Mutations in a minibinder against a Pseudomonas cyclophilin-like protein

A lone cysteine, flanked by glycines, marked the site that this 89-residue minibinder covered on its target, a cyclophilin-like domain-containing protein from Pseudomonas.

Target sequence: MNITIASIVKSTNNKILVEYSTPYGKSLSVFTGPPPKANQKLDVEINIDDEFIWGENLIPSTKNAPSISFDLGFTYITGELIAIEDDGCGALRIGDAIILISIEQKKIILPIFVDIIAKEISIHPTNI

Starting binder: NVEKKVEGLKALRAEVVRVAKEAAEKVKDEKIKAELEEQFKKLIAIIDSGIELAKNYPEGAGDDFIEKFHDRVEKKKRFLVHIFVEQHN

All structures and effects described here came from computational prediction, and none was confirmed by experiment. The binder faced the target with its second and third helices and the loop between them. Each trial was made on the template, meaning the best design up to that point, and judged against it.

In the first trial, Y to R at position 57 was predicted to weaken binding greatly. From the binder's loop, the tyrosine had lain against target T32, G33 and P34 and hydrogen bonded to the G33 backbone. Arginine found no lasting partner, and binder F65 and F69 came away from target H124. A flat ring suits the exposed surface of a glycine and proline stretch, and the starting design apparently relied on that fit.

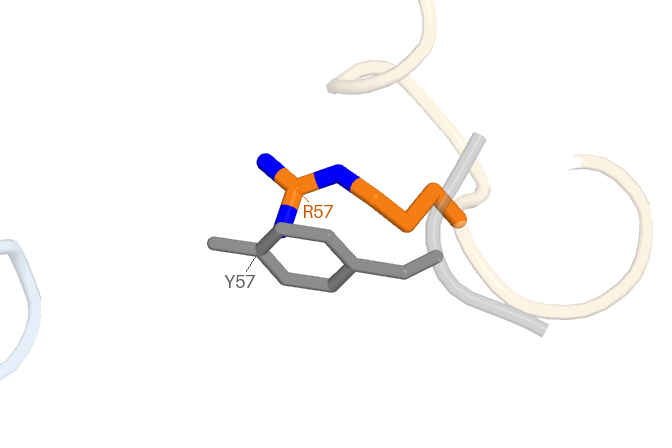
Y to R at position 57, with the old binder laid onto the new pose, the old side chain gray and the new one orange; target residues, blue in close-ups, are too distant to be drawn here. These views use one predicted model apiece and draw its polar contacts as dashes; some don't hold up in repeat predictions, and the text doesn't count them.

E to V at position 59, in the same loop, was expected to hurt. The glutamate had only grazed target N14, and valine made no stable contact, so the contacts offered little explanation.

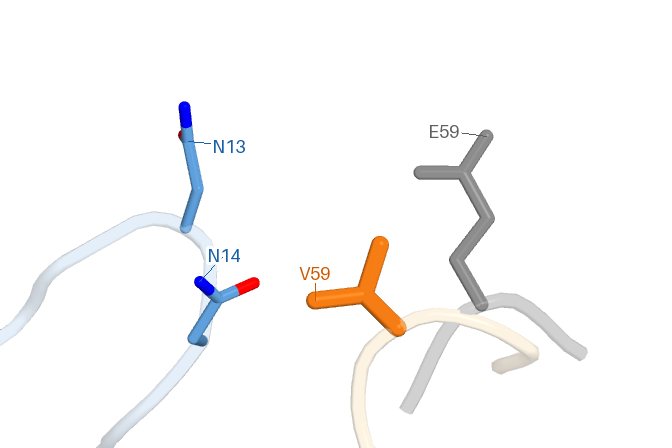
E to V at position 59, with target N13 and N14.

K to I at position 76 brought a large predicted loss of binding. This lysine on helix 3 had formed a salt bridge with target E45 and a hydrogen bond to the backbone of target I98. Isoleucine can do neither, and the variant could not be placed reliably on the target, suggesting that the charged tip helped fix the helix in position.

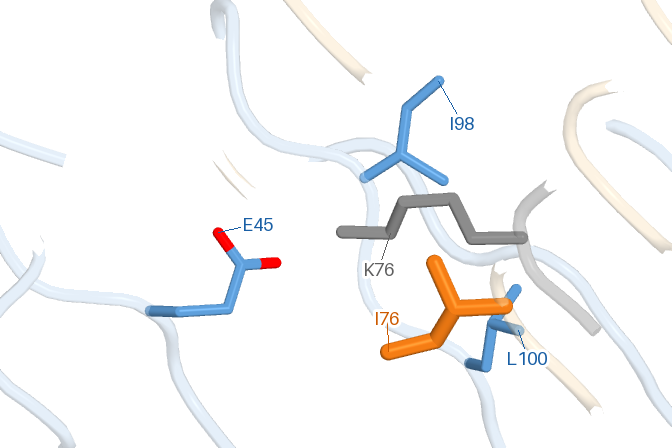
K to I at position 76, with target E45, I98 and L100.

The fourth trial combined F to N at position 79 with I to Q at position 83, and was expected to hurt badly. On helix 3, the phenylalanine had covered target A83, A91 and L100, while the isoleucine also leaned on A83. With amides at both positions, the binding mode became uncertain. Poorer coverage of this hydrophobic patch was a likely cause, though neither mutation could be blamed alone.

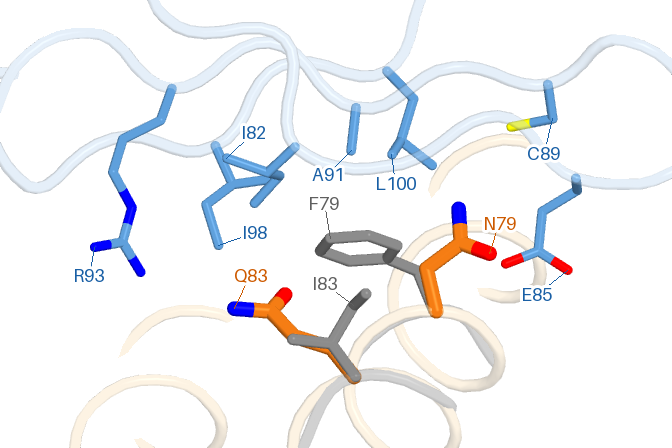
F to N at position 79 and I to Q at position 83, laid onto the earlier design's pose, with target residues including I82, A91, I98 and L100.

A to G at position 45, together with G to Q at position 60, was predicted to strengthen binding. Position 45 on helix 2 only brushed the target around T126 in either form. In the loop, glycine had made glancing contact with target N14 and T32, whereas glutamine hydrogen bonded to the backbone of target G33. Binder K41 and K42 also settled against target I128. The new bond may have contributed, but the mutations were not tested separately. Both entered the template.

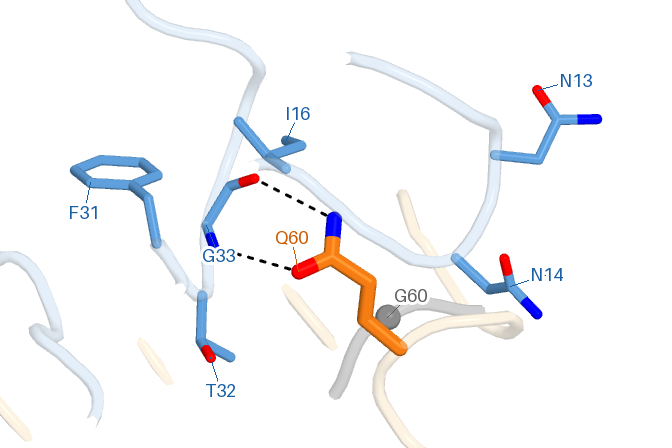
G to Q at position 60, with target residues including N14, T32 and G33.

I to Y at position 46 was expected to help, and it was carried forward. The isoleucine on helix 2 had rested on target E45, H124 and T126. Tyrosine stayed against E45 and H124 and added a hydrogen bond to target N47. This surface was largely polar, so a side chain able to hydrogen bond probably suited it better than pure hydrocarbon.

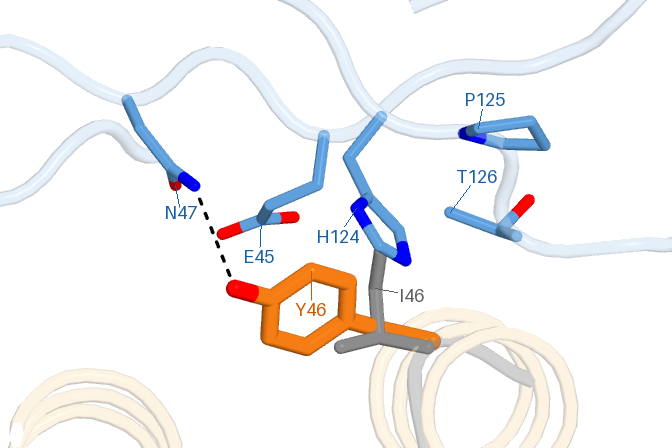
I to Y at position 46, with target residues including E45, N47 and H124.

F to R at position 79 left predicted binding about the same, and the template kept phenylalanine. Arginine gave up the ring's contacts with target A83, G90 and A91, but still lay along C89 and L100 and formed a salt bridge with E85. Binder R78 meanwhile lost its salt bridge to target D87. The long aliphatic stem and new charge pair plausibly offset those losses.

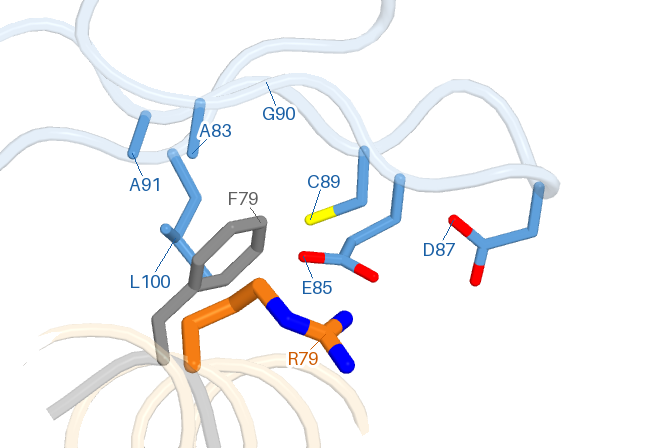
F to R at position 79, with target residues including E85, C89 and L100.

K to M at position 77 made no appreciable difference to the prediction and was not kept. Although next to binder K76 on helix 3, this position had no steady hold on the target with either side chain.

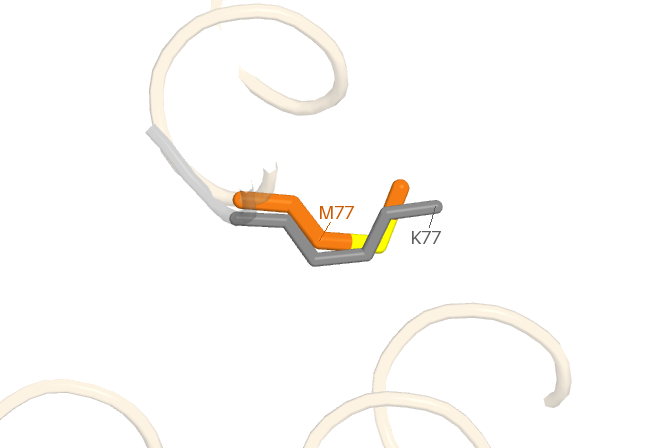
K to M at position 77, with no target residue near enough to be drawn.

The ninth trial paired K to Y at position 42 with F to Y at position 79, and was predicted to weaken binding. On helix 2, the lysine's salt bridges to target D43 and D96 and its contact with I128 gave way to a hydrogen bond with D96. Binder Y79 retained most of the ring's packing and hydrogen bonded to the backbone of target A83 and C89. Removing a charge beside the aspartates may have been costly, as may burying a hydroxyl, but the trial could not distinguish these.

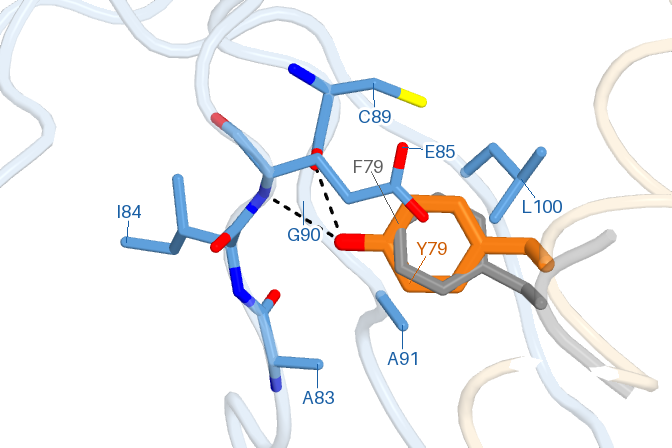
F to Y at position 79, with target residues including A83, C89 and L100.

With K to R at position 42 and R to K at position 72, expected binding hardly moved, and the template stood. Binder R42 preserved the salt bridges to target D43 and D96. On helix 3, K72 still touched target N47 but lacked the arginine's salt bridge to D49, so that pairing seemed dispensable in this combination.

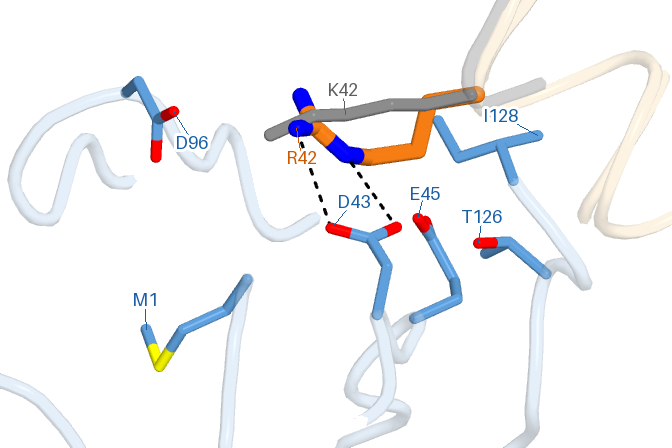
K to R at position 42, with target residues including D43, D96 and I128.

Y to N at position 46 was predicted to be roughly neutral, so tyrosine stayed. Asparagine exchanged the ring's packing and its bond to target N47 for a hydrogen bond to target H124 and contact with T126. That so small a residue could match tyrosine suggested that hydrogen bonding mattered more here than bulk.

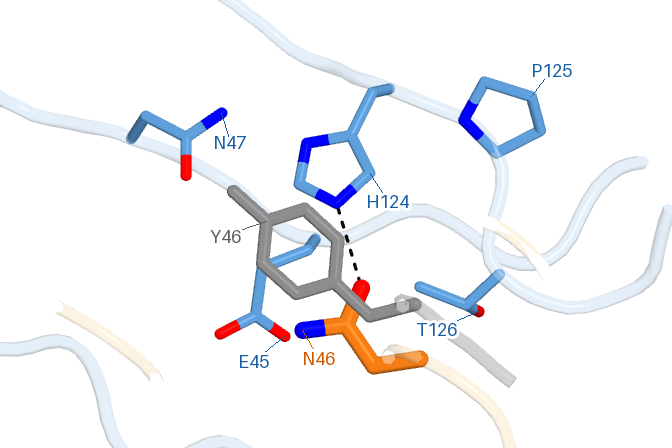
Y to N at position 46, with target residues including N47, H124 and T126.

Q to N at position 39 was expected neither to help nor to hurt, and was set aside. From helix 2, glutamine had hydrogen bonded to the backbone of target D96 and rested on I98. The shorter amide scarcely reached either, and binder K42 lost its salt bridge to D96, implying that these contacts added little.

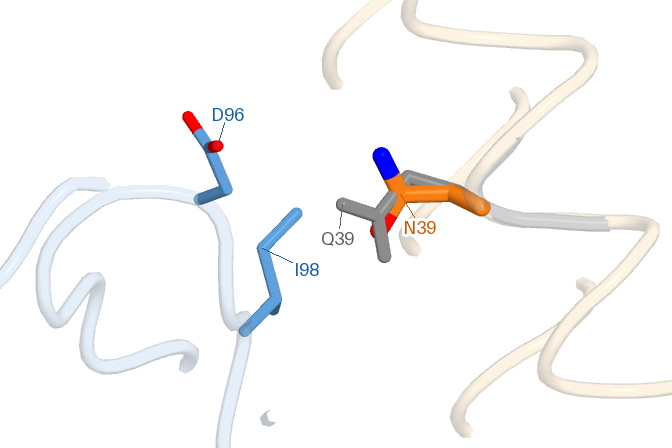
Q to N at position 39, with target D96 and I98.

K to A at position 42, combined with R to M at position 72, was predicted to weaken binding. Alanine lost the salt bridges to target D43 and D96, while methionine left target N47 and D49 to lie against E45 and L100. Removing positive charge opposite an acidic surface was a reasonable explanation, although each mutation's share remained unknown.

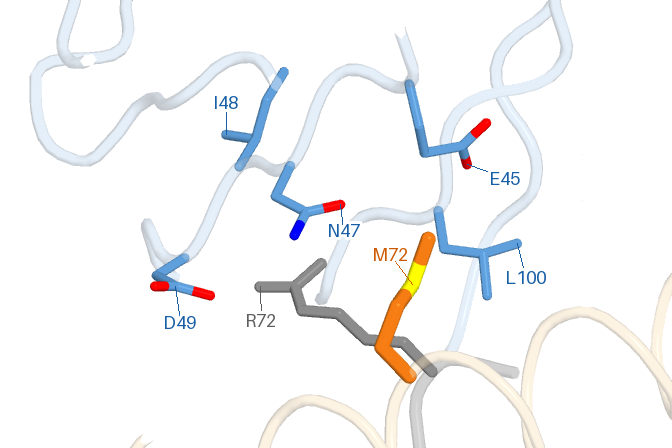
R to M at position 72, with target residues including E45, N47, D49 and L100.

F to M at position 79 was predicted to strengthen binding, and it joined the template. Methionine let go of target A83 but still covered E85, C89, G90, A91 and L100. Around it, binder R78 and H82 gained packing against target E85, and binder I83 against target I98, although binder K42 lost its salt bridge to target D96. A flexible hydrophobic chain may have let helix 3 seat more comfortably than the rigid ring did.

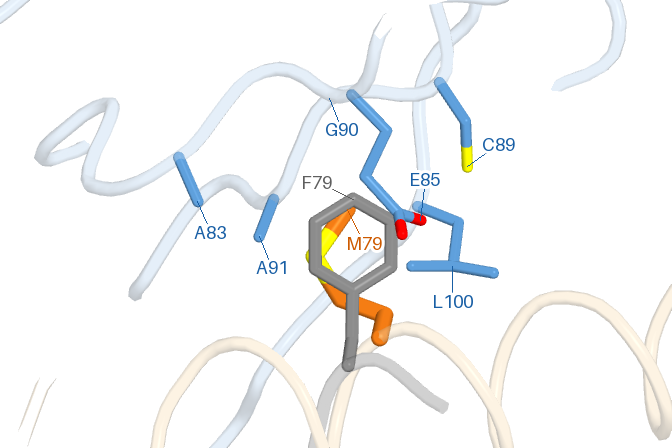
F to M at position 79, with target residues including C89, G90, A91 and L100.

H to K at position 82 left the prediction essentially level and was not adopted. Both side chains reached from helix 3 to target E85. Lysine also touched target A83, but its charge produced no salt bridge.

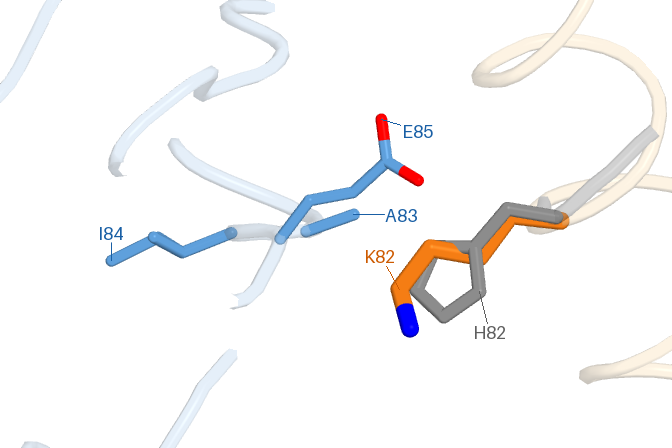
H to K at position 82, with target A83, I84 and E85.

L to P at position 53 was expected to hurt. The leucine's contact with target G33 vanished, binder Y57 left target P34 and P35, and binder Q60 lost its backbone hydrogen bond. Proline lacks the amide hydrogen that a helix uses, so it probably distorted helix 2 and shifted the following loop.

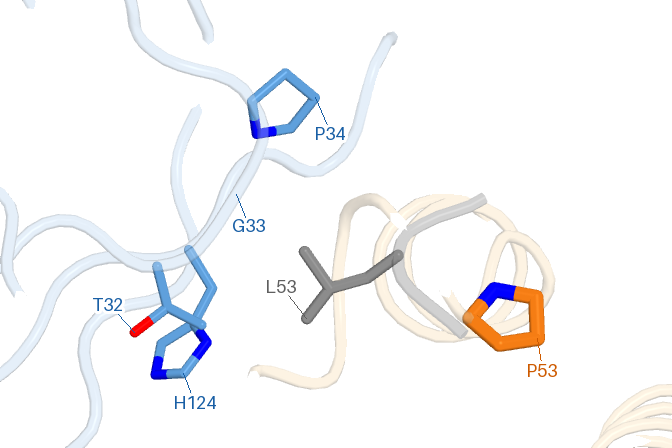
L to P at position 53, with target T32, G33, P34 and H124.

Y to R at position 57, made this time on the updated template, had little predicted effect and was not kept. The tyrosine had lain on target P34 and P35, which arginine only skimmed. Unlike in the first trial, the tyrosine had no hydrogen bond to target G33 to lose, which perhaps made it less important. Binder Q60 lost its own bond to G33, however, so the contacts did not fully explain the tolerance.

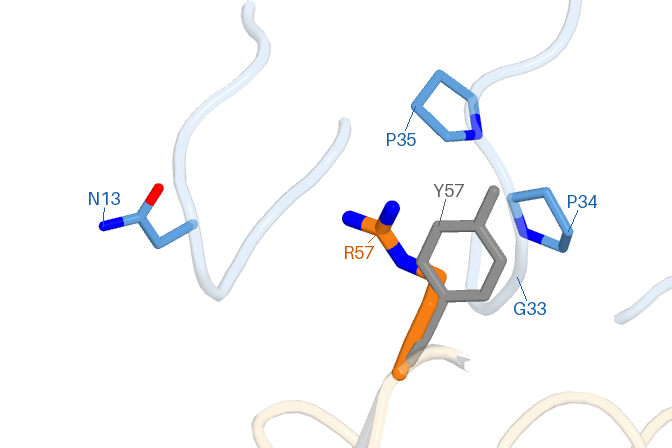
Y to R at position 57, with target N13, G33, P34 and P35.

The best design was the template from the fourteenth trial, carrying G45, Y46, Q60 and M79. It was predicted to bind far better than the starting binder, with a confidently modelled interface.

Final binder: NVEKKVEGLKALRAEVVRVAKEAAEKVKDEKIKAELEEQFKKLIGYIDSGIELAKNYPEQAGDDFIEKFHDRVEKKKRMLVHIFVEQHN

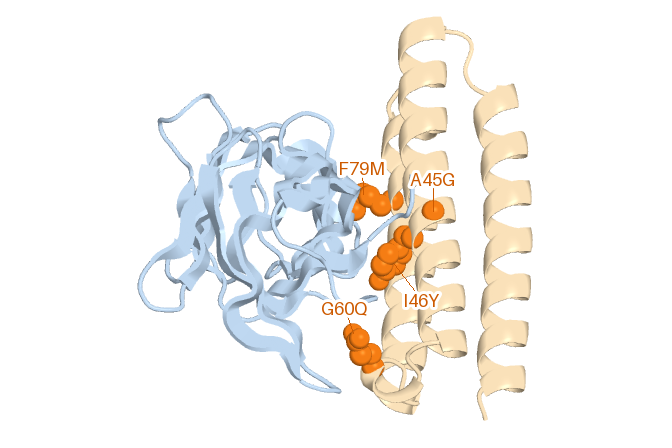
The whole final complex, with the target pale blue, the binder pale orange and the side chains that differ from the start as orange spheres.

Overall, the predictions favored a binder anchored through helix 3, with lysine at position 76 reaching target E45 and the I98 backbone, and a long side chain at position 79 covering target C89, A91 and L100. Methionine did best there, ahead of phenylalanine and arginine. On helix 2 they favored a hydrogen bonding residue at position 46, either tyrosine or asparagine, and they preferred glycine at 45 with glutamine at loop position 60 as a pair. Positive charges at binder positions 42 and 72 suited the acidic surface, and tyrosine at 57 was the safer choice, though its importance depended on the template. Positions 39, 77 and 82 tolerated the mutations tried. The predictions argued against isoleucine at 76, proline at 53, valine at 59, amides at both 79 and 83, tyrosines at both 42 and 79, and removing the charges at 42 and 72 together.